Antibody recognition of a mixed-charge surface on a Pseudomonadota KTSC domain-containing protein

The site considered here poses a problem of mixed charge. On the target, Lys25, Arg62, Lys95 and Arg103 offer positive charge, but the acidic residues Asp39 and Glu67 lie among them, so an antibody cannot simply present a uniformly negative face. Between the charges are small polar residues (Ser43, Ser44, Ser47 and Ser65), along with His63 and Ala64, which offer hydrogen bonds and modest surfaces for packing. A binder must therefore match charge locally while keeping close contact with the polar ground in between.

The target is a KTSC domain-containing protein from Pseudomonadota. All structures and outcomes described below were computed; none was measured in the laboratory. The binder is an antibody Fv, and its residues are numbered sequentially along each chain as shown, not by an antibody numbering scheme.

Target sequence: MTRLAFILALLFAAPWEEAETVDVKDRGLVDLAPFTCQDVTRSSVISRVCYDSESQRMLVQRHASYEQYCDVPKNAIGALLNAPSMGQYFNANIKAADHDGNRLYDCPST

Starting heavy-chain and light-chain sequences: VH: DVQLQESGPSLVKPSQTLSLTCSVTGDSITNGDGSWIRKFPGNRLEYMGYVEFDGDAEYNPSLKSRISITRDTSKNQYYLDLNSVTTEDTATYYCANDEGEYWGQGTLVTVSA VL: DIVLTQSPATLSVTPGNSVSLSCRASQSVRKNLHWYQQKSHESPRLLIKAVSERASGIPSRFSGSGSGTDFTLSINSVETEDFGMYFCQQLNNNQYTFGGGTKLEIK

Predicted complex (target, then binder):
Amino acid sequence: MTRLAFILALLFAAPWEEAETVDVKDRGLVDLAPFTCQDVTRSSVISRVCYDSESQRMLVQRHASYEQYCDVPKNAIGALLNAPSMGQYFNANIKAADHDGNRLYDCPST
Amino acid sequence: DVQLQESGPSLVKPSQTLSLTCSVTGDSITNGDGSWIRKFPGNRLEYMGYVEFDGDAEYNPSLKSRISITRDTSKNQYYLDLNSVTTEDTATYYCANDEGEYWGQGTLVTVSA
Amino acid sequence: DIVLTQSPATLSVTPGNSVSLSCRASQSVRKNLHWYQQKSHESPRLLIKAVSERASGIPSRFSGSGSGTDFTLSINSVETEDFGMYFCQQLNNNQYTFGGGTKLEIK
């Protein structure tokens, strides 16, 4: 695969792989290269879910904007994607505060 | 069975604040987001913004300087405030749930002197 | 800004015939494009989400297709209850945009 792509690039001046970037709320532009993203078709609120298992970072496109969540376990991604209502699952299990009022997966500053 | 219903004044004078209420029955507004949409004369739709289950709100950038969307979970209601209205804000105003499954019937608000 | 252009503005059809409604975006919206129907004296309702997924209770004669910038709503064998306004909507780049609408009317 990689050696064939090398040969094709030399023959046709093939474009280098373009990095996709998205504007993430309160963070600015984020490179999607480390993420695995899935388009969501069964929700009108959630349209895309991206996850980087090595950093445990989740990006979600909700409404018209991307939001980032941190320290998200991989099984929560699976549970979200398979939930009967993705919006309700996200609200209750990803965005919601814990018993002490702290958001479970808010990213640390800086 | 979820139902939404808009209420408020049908006539507002220029420079005043337009205030509308969306009353929700059949489900708790803590279970999802609520949004406001308006339809101008000539059938043009504009999405105004939404308020989330936890009270966070987001607004269409074109309205951001003069719009506020809030809620009262004890009354199970959403609210729209639109400041400094002009005749160009004359429209039918709708509230809807976040999946777009349920809409209110709409309320016509006319802005005129 | 992302602009959605719907064409035609008005489409006259005899019931039983099939029609296609166009929505074109000024830049790619990927698959984040939705269709709403508004019948006379009714509220809008979600018809198709994410280009091609019919909303709950929407008859199979409605279908959507396209990607990127060009999208089509198709209605096979139009019924009298289908007359009204049809709007496309996109949600990308912190923008919520509706198209200008297509009026579907009896010929």

In the starting model, the heavy chain addressed most of the basic residues through acidic side chains in CDR-H2, while Glu99 in CDR-H3 bonded to target Ser44. The light chain placed Arg30 against target Asp39 and used CDR-L3 to cover the region from Gln61 to Ser65. Each trial made one substitution in the incumbent, the best design up to that point.

Trial 1 tested the heavy-chain substitution E52Y. It was predicted to weaken binding, and the starting design remained the incumbent. Glu52, in CDR-H2, had formed salt bridges with target Arg62 and Lys95, although it also sat near the like-charged Glu67. Tyr52 instead packed on Arg62 and His63. New hydrogen bonds appeared elsewhere, from heavy-chain Glu58 to Ser65 and from light-chain Asn94 to Asp23, while light-chain Lys49 no longer packed on Arg42. The likely reason for the decline is that an uncharged ring could not replace the charge pairing with two basic residues.

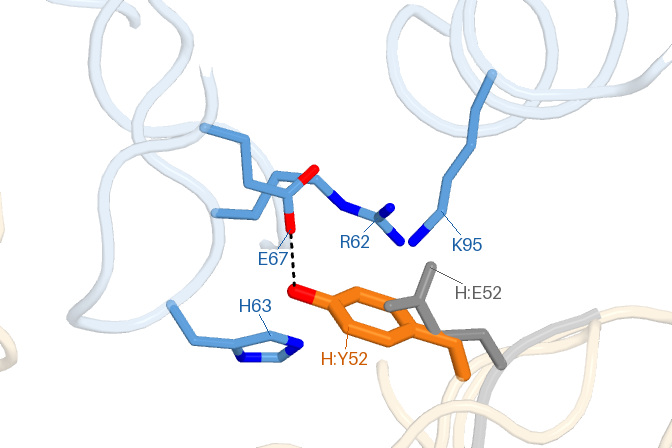
Heavy-chain E52Y, with the old side chain in gray, the new one in orange, and target residues Arg62, His63, Glu67 and Lys95 in blue. Dashes in these pictures mark polar contacts in a single prediction; the text goes by what most predictions agree on, which may be fewer bonds.

Trial 2 tested the heavy-chain substitution F53L. It underperformed the incumbent in silico by a large margin and was not carried forward. Phe53, also in CDR-H2, had packed on target Asn91, Lys95 and Ala96. The model of the variant was too uncertain to show what Leu53 touched. Leucine is still hydrophobic but lacks an aromatic ring, so the loss may reflect a need for the broad, flat surface of phenylalanine.

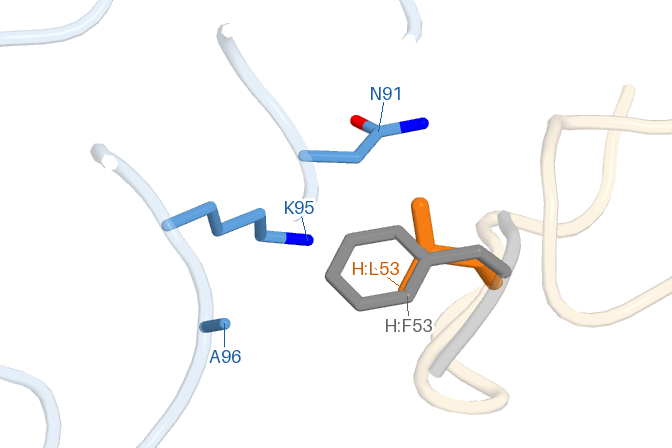
Heavy-chain F53L, with the variant laid onto the earlier design's pose, near target residues Asn91, Lys95 and Ala96.

Trial 3 tested the light-chain substitution R30I. Binding was predicted to be far worse, and the incumbent stood. Arg30, in CDR-L1, had formed a salt bridge with target Asp39 and packed on Arg48, despite the like charge there. No dependable placement emerged for the variant, so its new contacts cannot be described. Isoleucine carries no charge, and losing the partner for Asp39 is a plausible cause.

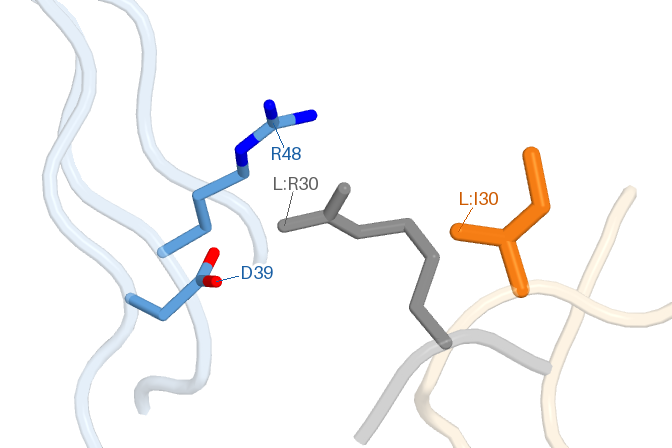
Light-chain R30I, shown with target residues Asp39 and Arg48.

Trial 4 tested the light-chain substitution N94M. This too was predicted to weaken binding greatly, and it was set aside. Asn94, in CDR-L3, had made a hydrogen bond to target Ser65 and a backbone-to-backbone hydrogen bond with Ala64. The variant's predicted pose was not reliable enough to say whether either survived. Methionine's largely nonpolar side chain was probably a poor substitute for asparagine beside a serine.

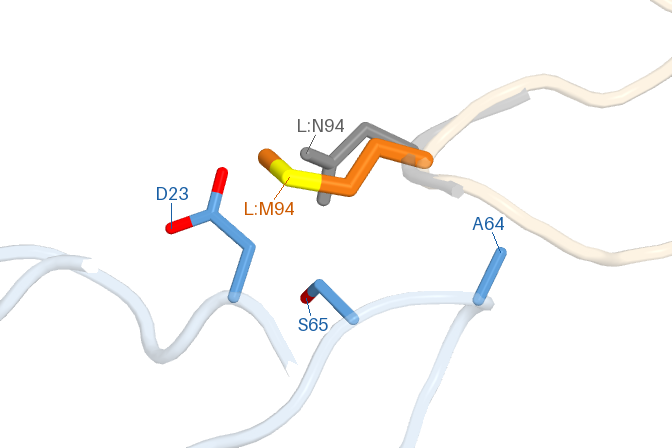
Light-chain N94M, shown with target residues Asp23, Ala64 and Ser65.

Trial 5 tested the light-chain substitution N94L at the same position. It also fell far below the incumbent in predicted binding, leaving the design unchanged. The contacts at stake were again those of Asn94 with Ala64 and Ser65, and again the variant could not be placed with confidence. Leucine, like methionine, offers no polar group for Ser65, which is consistent with a polar requirement here.

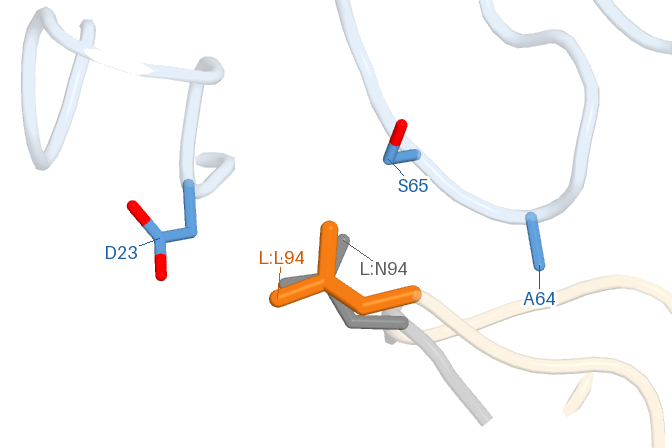
Light-chain N94L, shown with target residues Asp23, Ala64 and Ser65.

Trial 6 tested the heavy-chain substitution E58S. Predicted binding was essentially unchanged, so the incumbent was retained. Glu58, in CDR-H2, had formed a salt bridge with target Lys25, whereas Ser58 held no consistent contact with the target. Losing a charge pair would ordinarily be expected to cost something; its small effect suggests that this one contributed little to the predicted binding.

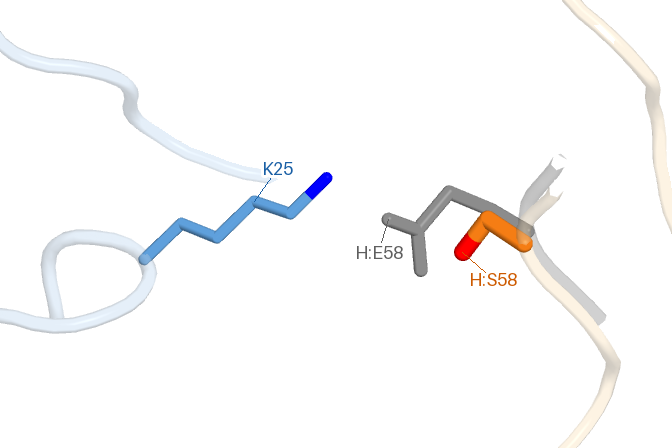
Heavy-chain E58S, shown with target residue Lys25.

Trial 7 tested the light-chain substitution L91A. It outperformed the incumbent in silico and became the new incumbent. Leu91, in CDR-L3, had packed on target His63 and Ala64. Ala91 kept the packing on Ala64 and added a hydrogen bond from its backbone to Gln61. Nearby, light-chain Tyr96 gained a hydrogen bond to His63. The smaller side chain may have given the loop and its neighbour room to make these polar contacts.

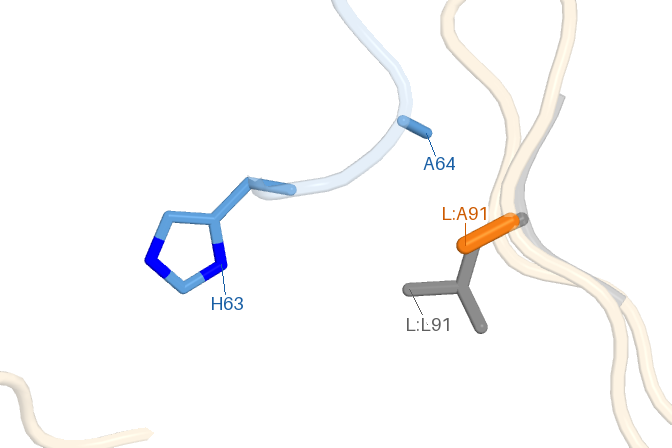
Light-chain L91A, shown with target residues His63 and Ala64.

Trial 8 tested the light-chain substitution Y96G on the design carrying Ala91. It was predicted to bind far worse, and the Ala91 design remained the incumbent. Tyr96, in CDR-L3, had both packed on and hydrogen-bonded to target His63; Gly96 made no lasting contact. The losses extended to heavy-chain Phe53, which no longer packed on Ala96, and to light-chain Lys49, which lost its contacts with Arg42. New hydrogen bonds from light-chain Asn32 and Asn92 to Gln61 did not make up the difference. Glycine has no side chain with which to replace the aromatic ring or its hydroxyl, which probably explains much of the decline.

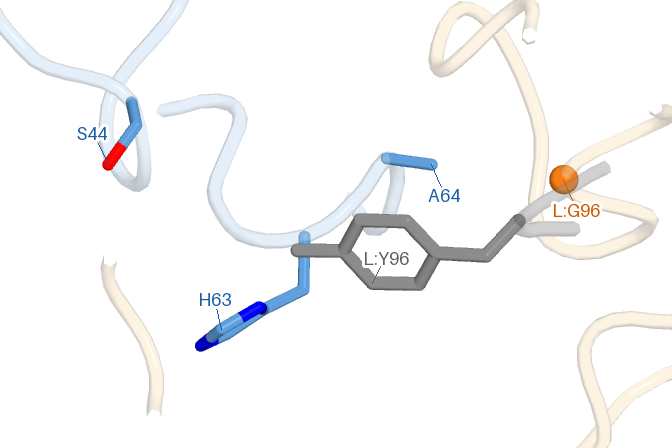
Light-chain Y96G, shown with target residues Ser44, His63 and Ala64.

Trial 9 tested the light-chain substitution K31I. It was predicted to strengthen binding, and Ile31 joined Ala91 in the incumbent. Lys31, in CDR-L1, had only grazed target Asp39, while Ile31 packed against it. The neighbouring Asn32 exchanged its hydrogen bond to Ser47 for one to Gln61. The added packing may have helped, but the contacts only partly explain why losing a positive charge near an aspartate was favorable.

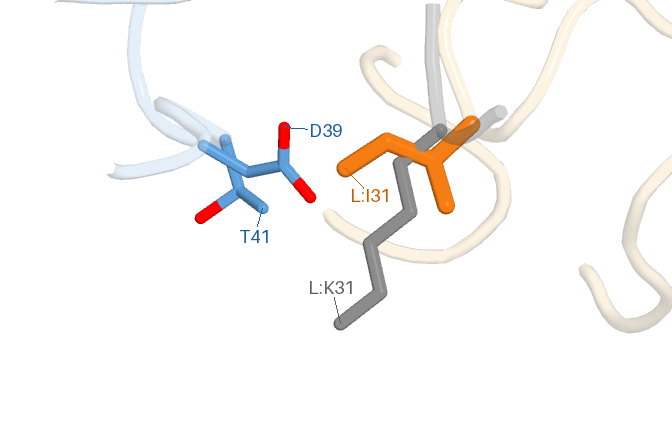
Light-chain K31I, shown with target residues Asp39 and Thr41.

Trial 10 tested the light-chain substitution N94F in this updated design. Binding was predicted to be worse, and Asn94 was kept. The hydrogen bonds of Asn94 with target Ala64 and Ser65 gave way to slight contact between Phe94 and His63, Ala64 and Ser65. Light-chain Asn32 and Asn92 also lost their hydrogen bonds to Gln61, and Ala91 no longer packed on Ala64. A large, nonpolar ring probably suited this polar setting poorly.

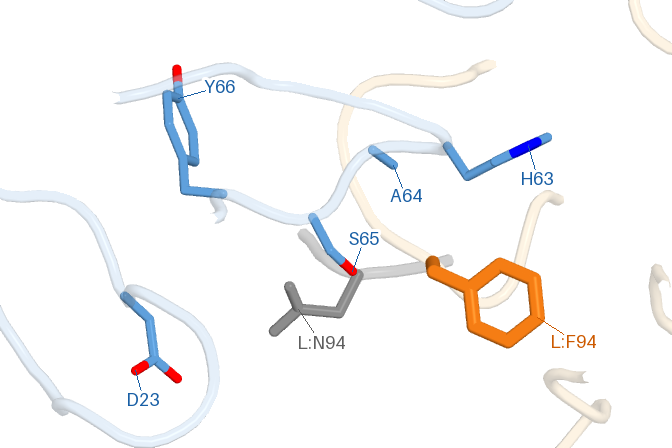
Light-chain N94F, shown with target residues Asp23, His63, Ala64, Ser65 and Tyr66.

Trial 11 tested the light-chain substitution E53V. It performed about as well as the incumbent in silico, and the incumbent was kept. Glu53, in CDR-L2, had packed on target Thr41, and Val53 did the same. Heavy-chain Glu52 additionally packed on Lys95. The unchanged contact with Thr41 suggests that the charge of Glu53 mattered little.

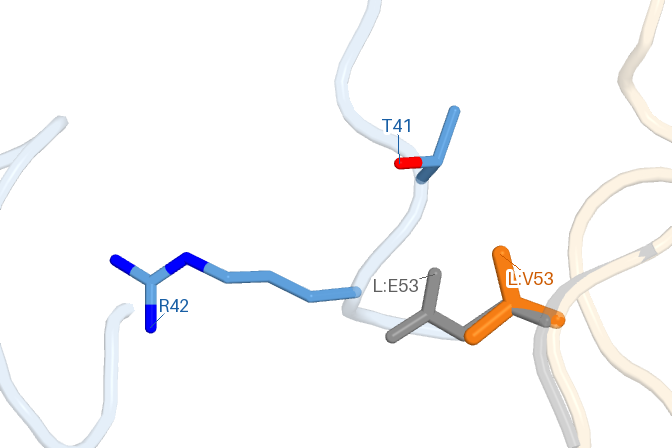
Light-chain E53V, shown with target residues Thr41 and Arg42.

Trial 12 tested the heavy-chain substitution G100L. It was predicted to bind worse and was not adopted. Gly100, in CDR-H3, had made only marginal contact with target Ser44, and Leu100 made no stable contact at all. The adjacent Glu99, however, lost hydrogen bonds to Ser44, including one from its backbone, and light-chain Lys49 lost its hydrogen bond to the backbone of Arg42. The added bulk may have disturbed the loop, a cost that packing gained elsewhere did not offset.

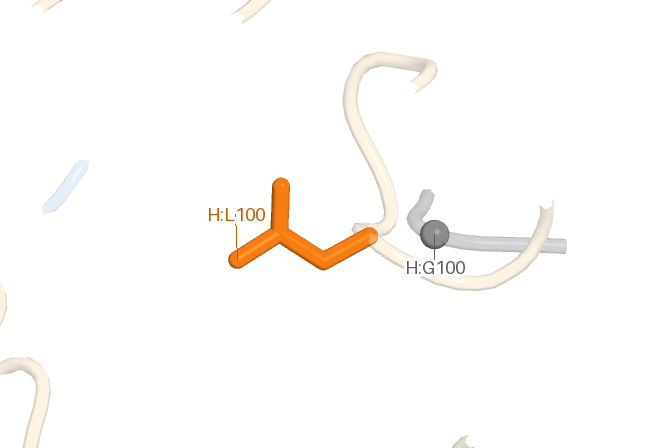
Heavy-chain G100L, with no target residue close enough to be drawn.

Trial 13 tested the light-chain substitution R30I again, now beside Ile31 and Ala91. Predicted binding was much weaker than the incumbent's, and Arg30 stayed. It had still been forming its salt bridge with target Asp39 and packing on Arg48, and the variant once more lacked a trustworthy pose. Ile31 already packed on Asp39, yet it evidently did not make Arg30 dispensable, which fits a need for positive charge at position 30.

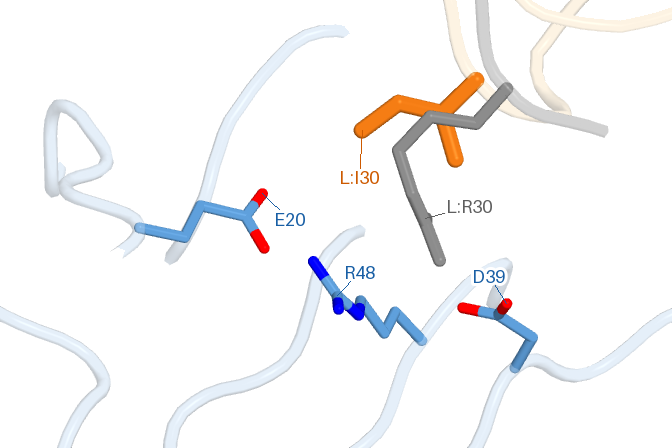
Light-chain R30I in the updated design, shown with target residues Glu20, Asp39 and Arg48.

Trial 14 tested the heavy-chain substitution D56W. It was predicted to weaken binding severely, and the incumbent was unchanged. Asp56, in CDR-H2, had formed a salt bridge with target Lys95; Trp56 found no settled contact. Heavy-chain Asp54 also lost its salt bridge with Lys95, and Glu99 lost a hydrogen bond to Ser44. Exchanging a small acid for a large, uncharged ring probably removed useful charge and disturbed its surroundings.

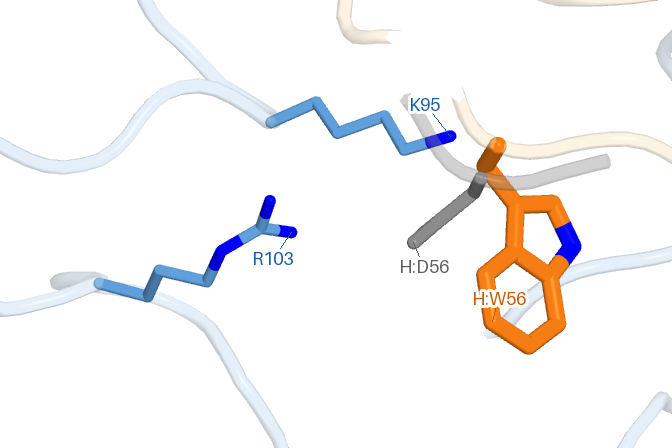
Heavy-chain D56W, shown with target residues Lys95 and Arg103.

Trial 15 tested the heavy-chain substitution E99Y. It fell far short of the incumbent in predicted binding and was rejected. Glu99, in CDR-H3, had hydrogen-bonded to target Ser43 and Ser44, including the backbone of Ser44, and had packed on Ser43 and Val45. Tyr99 retained only packing on Ser44. Although tyrosine can form hydrogen bonds, none was predicted here, and its bulkier ring seems a poor replacement for the compact acid.

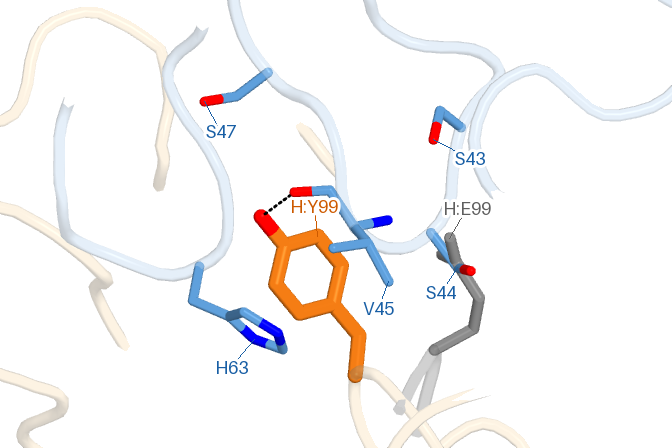
Heavy-chain E99Y, with the old binder laid onto the new pose, near target residues Ser43, Ser44, Val45, Ser47 and His63.

The best design was therefore the one carrying light-chain L91A and K31I. It was predicted to bind far better than the starting design, although its modelled interface warrants only moderate confidence.

Final heavy-chain and light-chain sequences: VH: DVQLQESGPSLVKPSQTLSLTCSVTGDSITNGDGSWIRKFPGNRLEYMGYVEFDGDAEYNPSLKSRISITRDTSKNQYYLDLNSVTTEDTATYYCANDEGEYWGQGTLVTVSA VL: DIVLTQSPATLSVTPGNSVSLSCRASQSVRINLHWYQQKSHESPRLLIKAVSERASGIPSRFSGSGSGTDFTLSINSVETEDFGMYFCQQANNNQYTFGGGTKLEIK

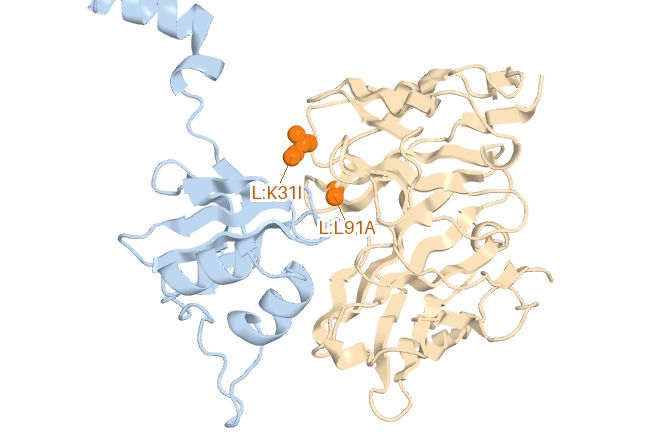
The whole final complex, with the target in pale blue, the binder in pale orange, and the side chains that differ from the start as orange spheres.

Taken together, the predictions favor a binder that matches this target's charges locally. In CDR-H2, they favor acids at heavy-chain positions 52 and 56, facing Arg62 and Lys95, with an aromatic phenylalanine at 53 between them. Asp54 also paired with Lys95 and Arg103, but it was never substituted, so its importance is untested. In CDR-H3, glutamate at 99 suited the serines better than tyrosine did, and glycine at 100 was preferred to leucine. In the light chain, arginine at 30 was favored opposite Asp39, asparagine at 94 beside Ser65, and tyrosine at 96 against His63.

Size and charge did not matter equally everywhere. A small alanine at light-chain 91 and a hydrophobic isoleucine at 31 were both favored, while heavy-chain 58 and light-chain 53 tolerated the loss of their acids. The predictions advise against nonpolar replacements at light-chain 30 and 94, removal of the aromatic side chain at 96, and bulky, uncharged residues in place of the heavy-chain acids at 52, 56 and 99. Only a few alternatives were tried at each position, so these preferences are best read as guides for further design.